Designing a minibinder against a Fusarium autophagy-related protein 16 domain-containing protein

The starting design is a 74-residue minibinder with three helices, set against a helical site on an autophagy-related protein 16 domain-containing protein from Fusarium. All structures and binding outcomes here come from computer models of the two proteins together, and none is measured.

Target sequence: MSDQRVVIVEVTPPREEYDEQHFLEKEIDLAESKIERLQDKKDRLNERIGKLNHKTKSLTKSNERFEEVLDRSQQEGASRRDLETGLESLKQSRETCLENEKTLLELDLEALGILKKIREWEVYREKLETRQEEMRFEEWMRREEGLRYQDWRKSKYSRD

Starting design: MSRDELEIFLAEDYLEELAAAPLAQGDNSPETRRKIRRVRRRIRRFKRLNGFLDEEEEEEDEEEEEEEEEEEEE

Co-folded model of the target and the binder:
């Protein structure tokens, strides 16, 4: 029972409840801000993933068609130089696809990590909100007890 | 072990860590479940492109790739 109790609660005993209410409100706001920023980061990352995924799928289809062209050219007797040039171009394009798939894996893992962090902040916020509800119920209980006491006093000293 | 094999092993290990985390367990977020499936599919696809995906994993990759394409169009 230090000066803290006397100074902070201006007559109400819930100085600790006031500090806790203020703490909960600030922490909920902080958690909501963190979640919002993480959601924005995830959305930008998913947009990047989508664009690269589309490009990579398009390139994969082009490589398949080009391989068919090279196969027909070989059957039709194309020069060795032309076939070697085409095969080298196909090889480089396939290497680009492989590099893109590696990048896509890394980006999707990063997005999953962001989702984990979002969930961690959501759980924290839920705990804070549950505590807020408990405090509201405790206040309601105090009011109810106060009203019952007033009713009892009225009935005890009243002629009806 | 090649660099690519090591990277795949590390990605699988990281995915298992993320999927096992209490916050991701039985998660109530469809988005997280879709992303986990997508990451698993990418790992199998990457294995296939590098020549060490077995026959059973190849069948799973093809089925999931079709489903993911439908989801991406949203």
């Amino acid at each position: 029972m230090s000066d803290q109790r006397v100074v902070i609660v201006e007559v109400t005993p819930p100085r600790e409840e006031y500090d806790e209410q203020h703490f909960l409100e600030k922490e909920i706001d902080l958690a909501e801000s963190k979640i919002e920023r993480l959601q924005d980061k995830k959305d930008r990352l998913n947009e990047r993933i989508g664009k690269l995924n589309h490009k990579t799928k398009s390139l994969t289809k082009s490589n398949e068609r080009f391989e068919e062209v090279l196969d027909r050219s070989q059957q039709e007797g194309a020069s060795r130089r032309d076939l070697e040039t085409g095969l080298e171009s196909l090889k480089q394009s396939r290497e680009t696809c492989l590099e893109n798939e590696k990048t896509l894996l890394e980006l999707d893992l990063e997005a999953l990590g962001i989702l984990k962090k979002i969930r961690e902040w959501e759980v924290y916020r839920e705990k804070l909100e549950t505590r807020q509800e408990e405090m509201r119920f405790e206040e309601w209980m105090r009011r109810e007890e106060g009203l019952r006491y007033q009713d009892w006093r009225k009935s005890k000293y009243s002629r009806d | 072990m090649s660099r690519d094999e090591l990277e795949i092993f590390l990605a699988e290990d990281y995915l298992e860590e993320l999927a096992a985390a209490p916050l991701a367990q039985g998660d109530n977020s469809p988005e997280t479940r879709r992303k986990i499936r997508r990451v698993r599919r990418r790992i199998r696809r990457f294995k296939r492109l590098n020549g060490f995906l077995d026959e059973e994993e190849e069948e799973e990759d093809e089925e999931e790739e079709e489903e993911e394409e439908e989801e991406e169009e949203e």

The binder's first helix lies along target residues K102, L109, L112 and K116. Its second covers a strip of target leucines from L98 to L115 and pairs positive side chains with the target's E101 and D108. Its acidic third helix reaches the target's K57. Each candidate carries substitutions in the binder and is compared with the reference, the best design so far, which at first is the starting design.

What happens with N50D and E72S together? N50, in the second helix, only grazes the target's L98, and E72, in the third, has no lasting contact. Predicted binding is about the same, and the reference stays. Neither new residue holds on to the target, which suggests that these changes lie outside the working interface.

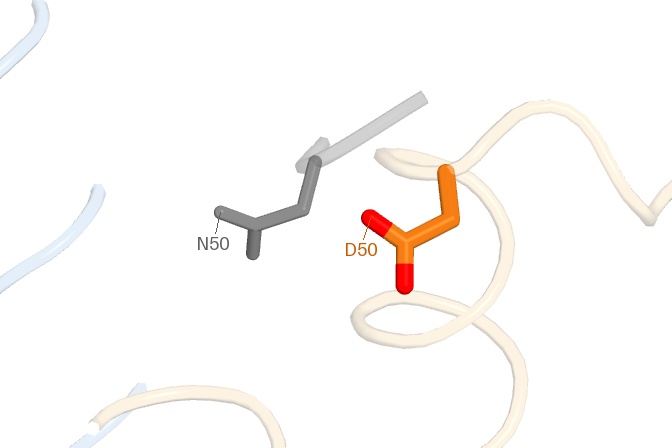
N50D, with no target residue near enough to draw; in the close-ups the old side chain is gray, the new one orange and target residues blue. These views use one predicted model apiece and draw its polar contacts as dashes; some don't hold up in repeat predictions, and the text doesn't count them.

How does the binder respond to L18Q, R42L and R45L? L18, in the first helix, rests on the target's L112. In the second helix, R45 forms a salt bridge with the target's E101, while R42 bridges to E101 and D108, hydrogen-bonds to N53 and lies against L104 and L105. The predicted loss is large, and the candidate is dropped. The model finds no reliable placement for it. Removing both positive charges and a hydrophobic contact is a plausible cause, though the substitutions cannot be judged separately.

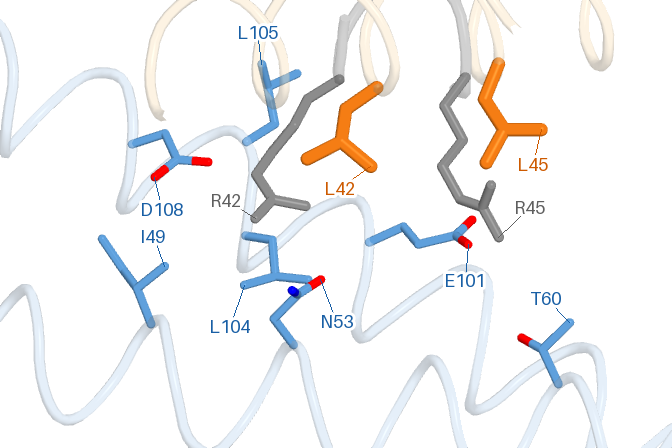
R42L and R45L, with target residues including N53, E101, L104, L105 and D108.

What does E65D do? E65, in the third helix, forms a salt bridge with the target's K57. The substitution leaves predicted binding essentially level and is not kept. The shorter aspartate loses the bridge, so that pairing probably contributes little.

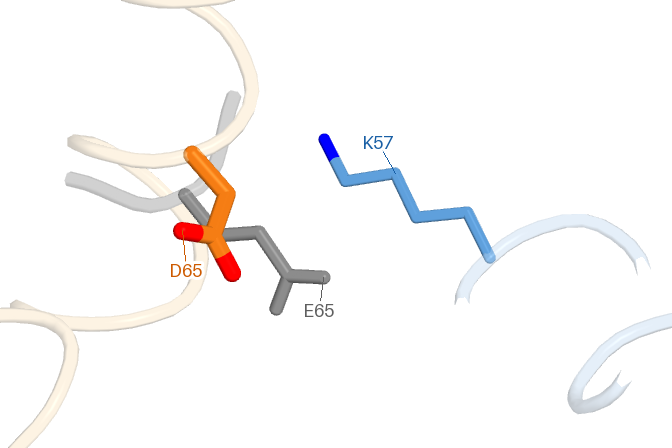
E65D and the target's K57.

What about F46H, in the second helix? The phenylalanine lies against the target's L98 and K102. No real change in binding is predicted, so the reference stands. Histidine keeps the K102 contact and gives up L98, suggesting that a smaller, more polar ring can serve here.

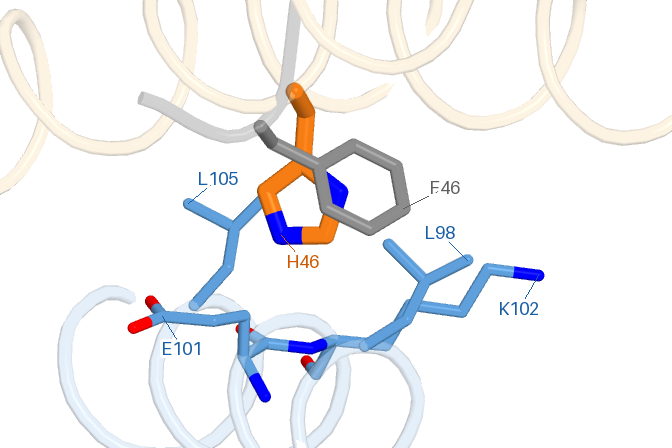
F46H among target residues L98, E101, K102 and L105.

How do A11K, K35R and R42K fare together? A11, in the first helix, just brushes the target's L105 and L109. K35, in the second, hydrogen-bonds to the target's N46, pairs with D108 and lies along A111, L112 and L115. R42 links the target's N53, E101 and D108. This candidate is predicted to weaken binding greatly and is set aside. Its position on the target is uncertain. Swapping lysine and arginine preserves charge but alters reach and hydrogen-bonding geometry, and K11 may crowd the target's leucines. Any of these could be responsible.

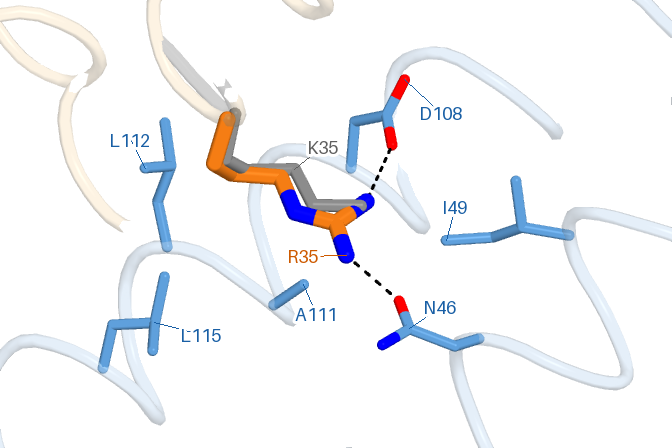
K35R with target residues N46, I49, D108, A111, L112 and L115.

What follows from E65P, which replaces the glutamate paired with the target's K57? Predicted binding hardly moves, and the reference is unchanged. Proline makes no lasting contact, while the binder's E73 now touches the target's G50. Since proline also tends to disrupt helices, this part of the third helix appears to matter little.

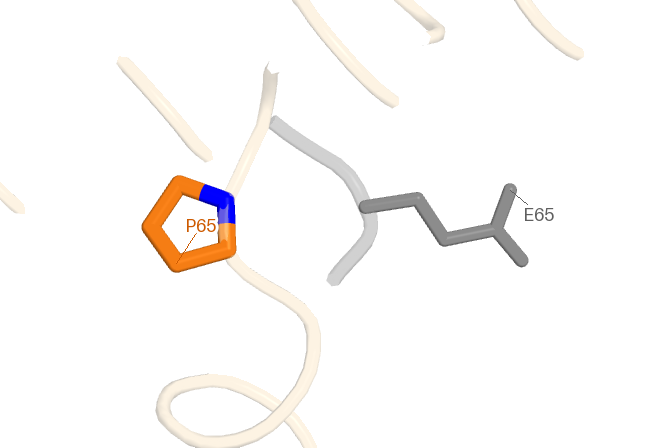
E65P, with no target residue close enough to be drawn.

What is the effect of L49I? This second-helix leucine touches the target's L98 and E101. The candidate brings neither a predicted gain nor a predicted loss and is not adopted. Isoleucine only skims L98, and a few contacts shift elsewhere, so a close fit at this edge seems dispensable.

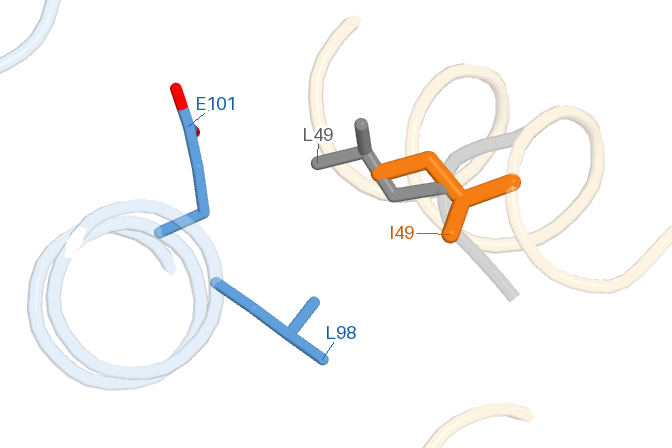
L49I beside the target's L98 and E101.

How do E7A and V39L turn out? E7, in the first helix, forms a salt bridge with the target's K102, and V39, in the second, sits against the target's D108 and L109. A large predicted loss rules the pair out. The model cannot place this binder with confidence. Leucine may be too bulky for the central spot that valine fills, but the loss of the E7 side chain could also contribute.

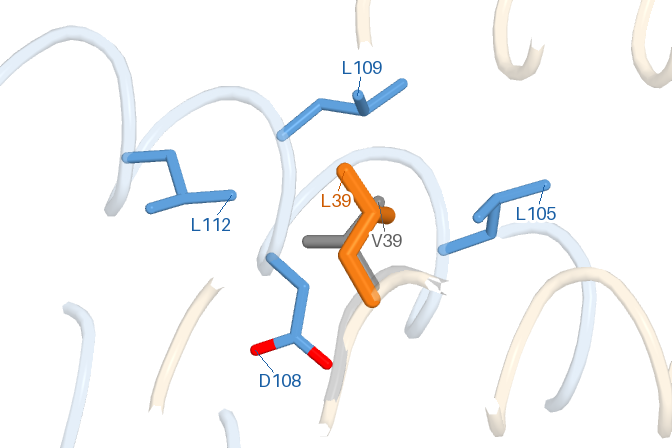
V39L among target residues L105, D108, L109 and L112.

What if the glutamate paired with the target's K102 is replaced alone, through E7F? This is predicted to strengthen binding, and the candidate becomes the reference. The ring lies against the target's K102, L105 and E106. Farther along the helix, L18 gains contact with the target's G113, and Q25 makes a backbone hydrogen bond to the target's R119. Covering a leucine and the carbon stems of charged side chains is probably worth more than an exposed salt bridge.

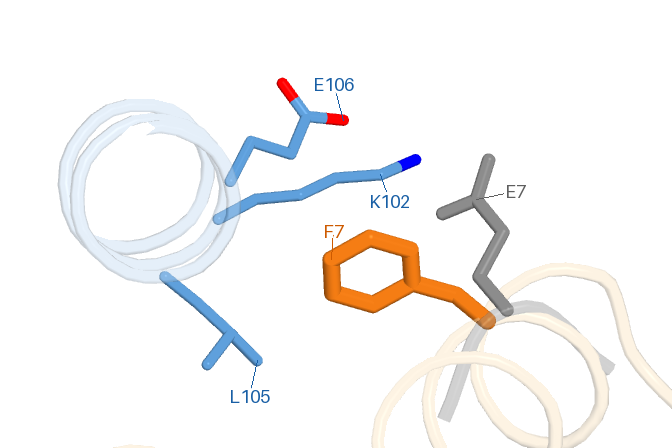
E7F with the target's K102, L105 and E106.

What comes of Q25L? Q25, at the end of the first helix, has that backbone hydrogen bond to the target's R119. Binding is predicted to stay much as it is, so the reference holds. Leucine keeps the bond and leans on the target's R119 and E120, while the binder's A21 and D27 touch the target's K116 and R119 respectively. These contacts may be too exposed to add much.

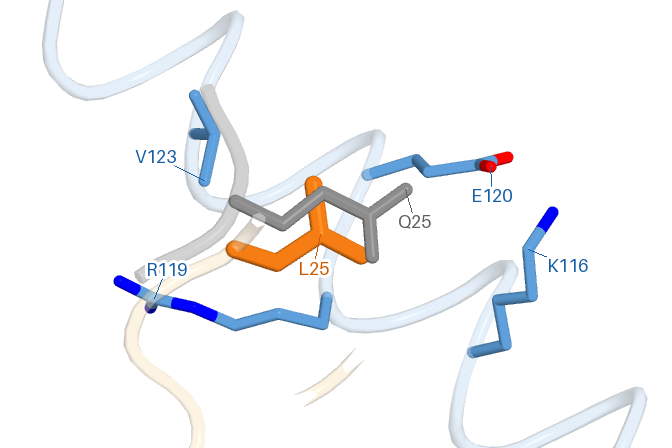
Q25L near target residues K116, R119, E120 and V123.

And when Q25L comes with R3P and L23I? Q25 again bonds to the target's R119, whereas R3 and L23, also in the first helix, have no lasting contact. The result is a predicted gain, and all three substitutions are carried forward. The contacts seen with Q25L alone return, joined by a salt bridge from the binder's E17 to the target's K116. P3 and I23 remain off the target. Because Q25L alone makes no difference, one or both may help by shaping the helix, but the contacts do not settle this.

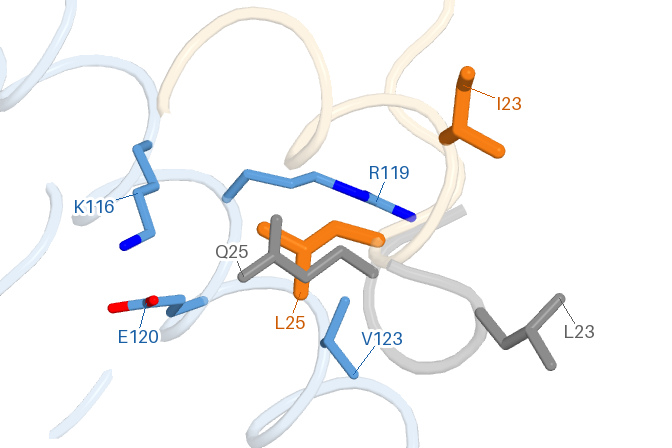
Q25L and L23I, with target residues K116, R119, E120 and V123.

Where do R38T, R42Y and E68R lead? R38, in the second helix, lies against the target's D108, R42 bridges to the target's E101 and D108, and E68, in the third helix, lightly touches the target's N53 and K57. They are predicted to weaken binding sharply and are discarded. No dependable arrangement of the complex emerges. Taking positive charge away from the acidic patch is a likely cause. Every candidate that replaces R42 shows a large predicted loss, though each carries other substitutions too.

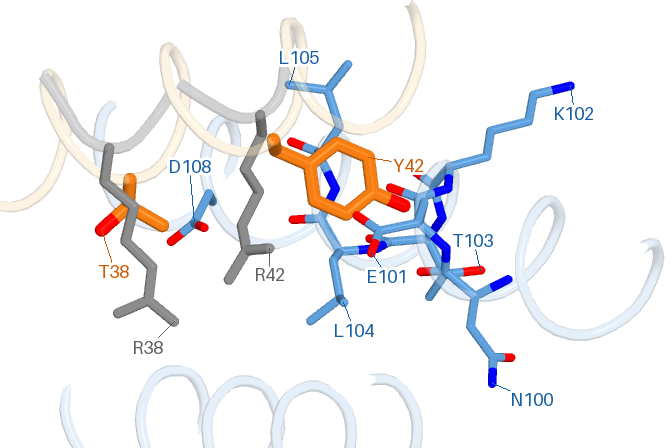
R42Y and R38T laid onto the earlier design's pose, with target residues including E101, L104, L105 and D108.

What do L18E and E31W change? L18 rests on the target's L112. E31, in the second helix, pairs with the target's K42 and touches L115. Here the predicted loss is large, so the reference remains. E18 still meets L112 and pairs with the target's K116, but the binder's E17 loses its own bridge to that lysine. W31 keeps only the L115 contact, and the binder's K35 and R38 sit less closely on the target's D108. A charge against a leucine and the missing K42 bridge could both be costly.

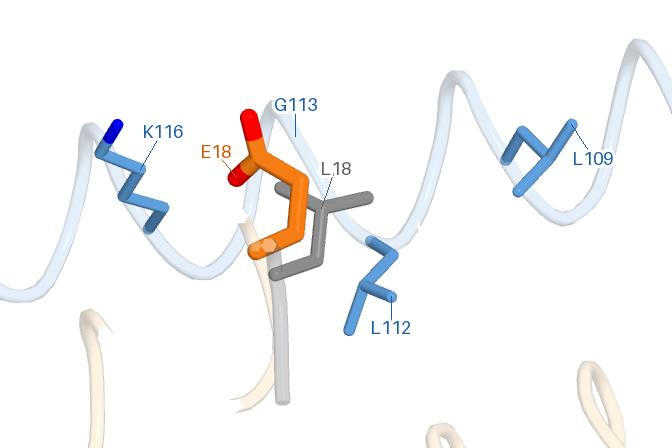
L18E with target residues L109, L112, G113 and K116.

How does F46Y compare? In the current reference, F46 touches the target's K102. The substitution is predicted to weaken binding and is not retained. Tyrosine reaches the target's L98 and E101 as well as K102, yet the binder's E17 loses its bridge to the target's K116, and E31 fits less closely against the target's K42. Histidine is tolerated in the starting design, so the trouble may be the extra length nudging the binder out of place, more than polarity itself.

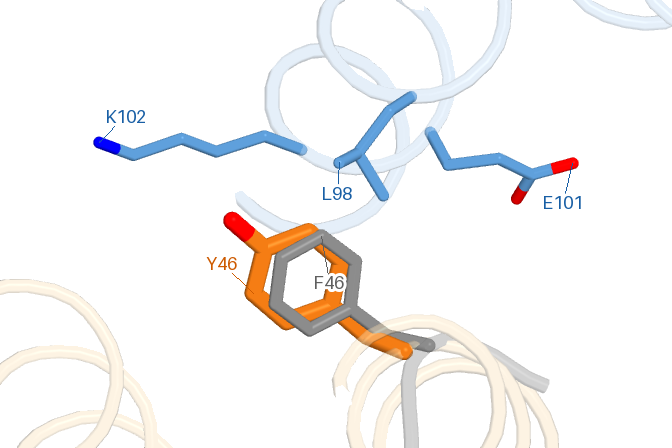
F46Y beside the target's L98, E101 and K102.

What happens with F7M? The phenylalanine covers the target's K102, L105 and E106. Predicted binding falls steeply, and F7 stays. Methionine touches the same residues, and the binder's A11 now meets the target's L109, but its A21, L25 and K35 each lose some contact. A broad, rigid ring probably seats the helix in a way that a flexible chain cannot.

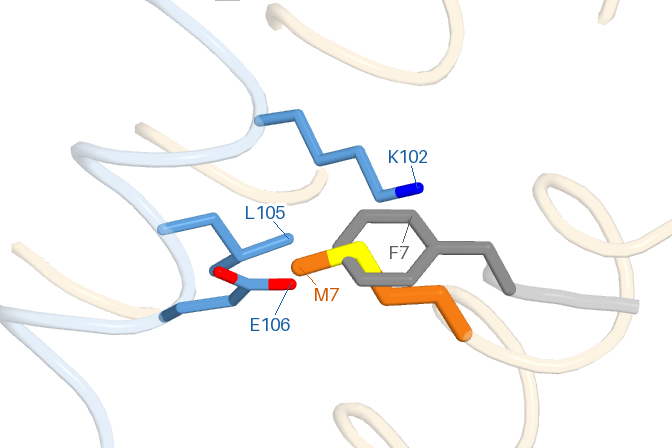
F7M with the target's K102, L105 and E106.

What results from L15F and N50H? L15, in the first helix, only grazes the target's L109 and L112, and N50 does the same with the target's L98. The pair gives a predicted gain and becomes the reference. F15 now sits firmly against both leucines, while H50 remains marginal. The binder's K35 gains contact with the target's A111 and lies less closely along D108. Better coverage of the leucine strip is the likeliest explanation, although neither substitution is tested alone.

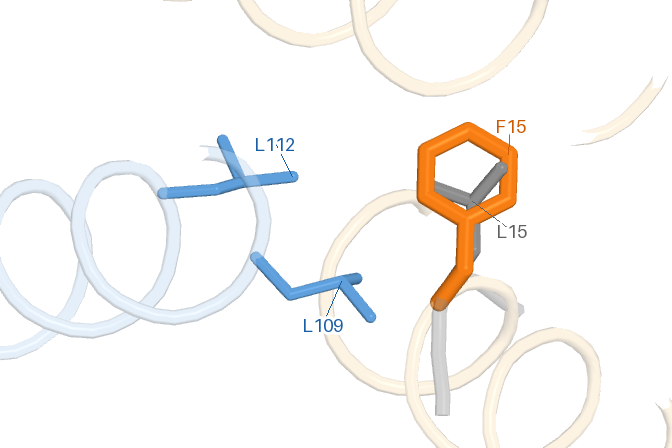
L15F with the target's L109 and L112.

The best design overall carries R3P, E7F, L15F, L23I, Q25L and N50H. It shows a large predicted gain over the starting design, and its interface is modeled with confidence.

Final design: MSPDELFIFLAEDYFEELAAAPIALGDNSPETRRKIRRVRRRIRRFKRLHGFLDEEEEEEDEEEEEEEEEEEEE

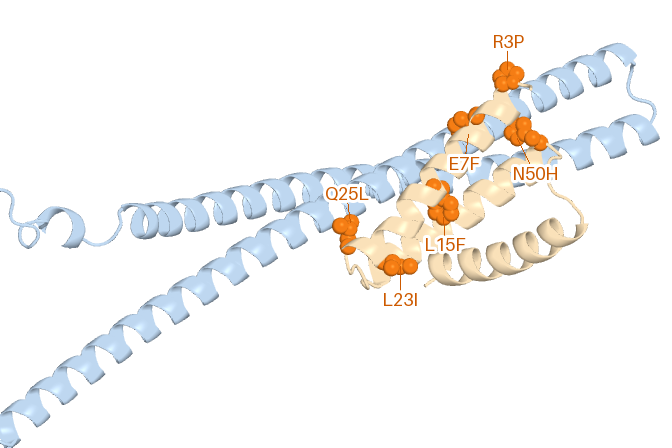
The whole final complex, with the target pale blue, the binder pale orange and side chains that differ from the start as orange spheres.

The predictions favor a binder that covers the target's L105, L109 and L112 with hydrophobic side chains. The clearest case is phenylalanine at binder position 7. Phenylalanine at 15 probably helps too, alongside Y14, L18, I36, V39 and I43. Around this core, the favored designs keep the binder's K35, R38, R42 and R45 facing the target's D108 and E101, and the binder's E31 and E17 paired with the target's K42 and K116. Binder positions 49, 50, 65 and 72 appear more forgiving.

The predictions argue against methionine at binder position 7 and tyrosine at 46. On evidence from combined substitutions only, they also discourage replacing R42, swapping K35 for arginine, enlarging V39, putting a polar residue at 18 or giving up the charge at 31.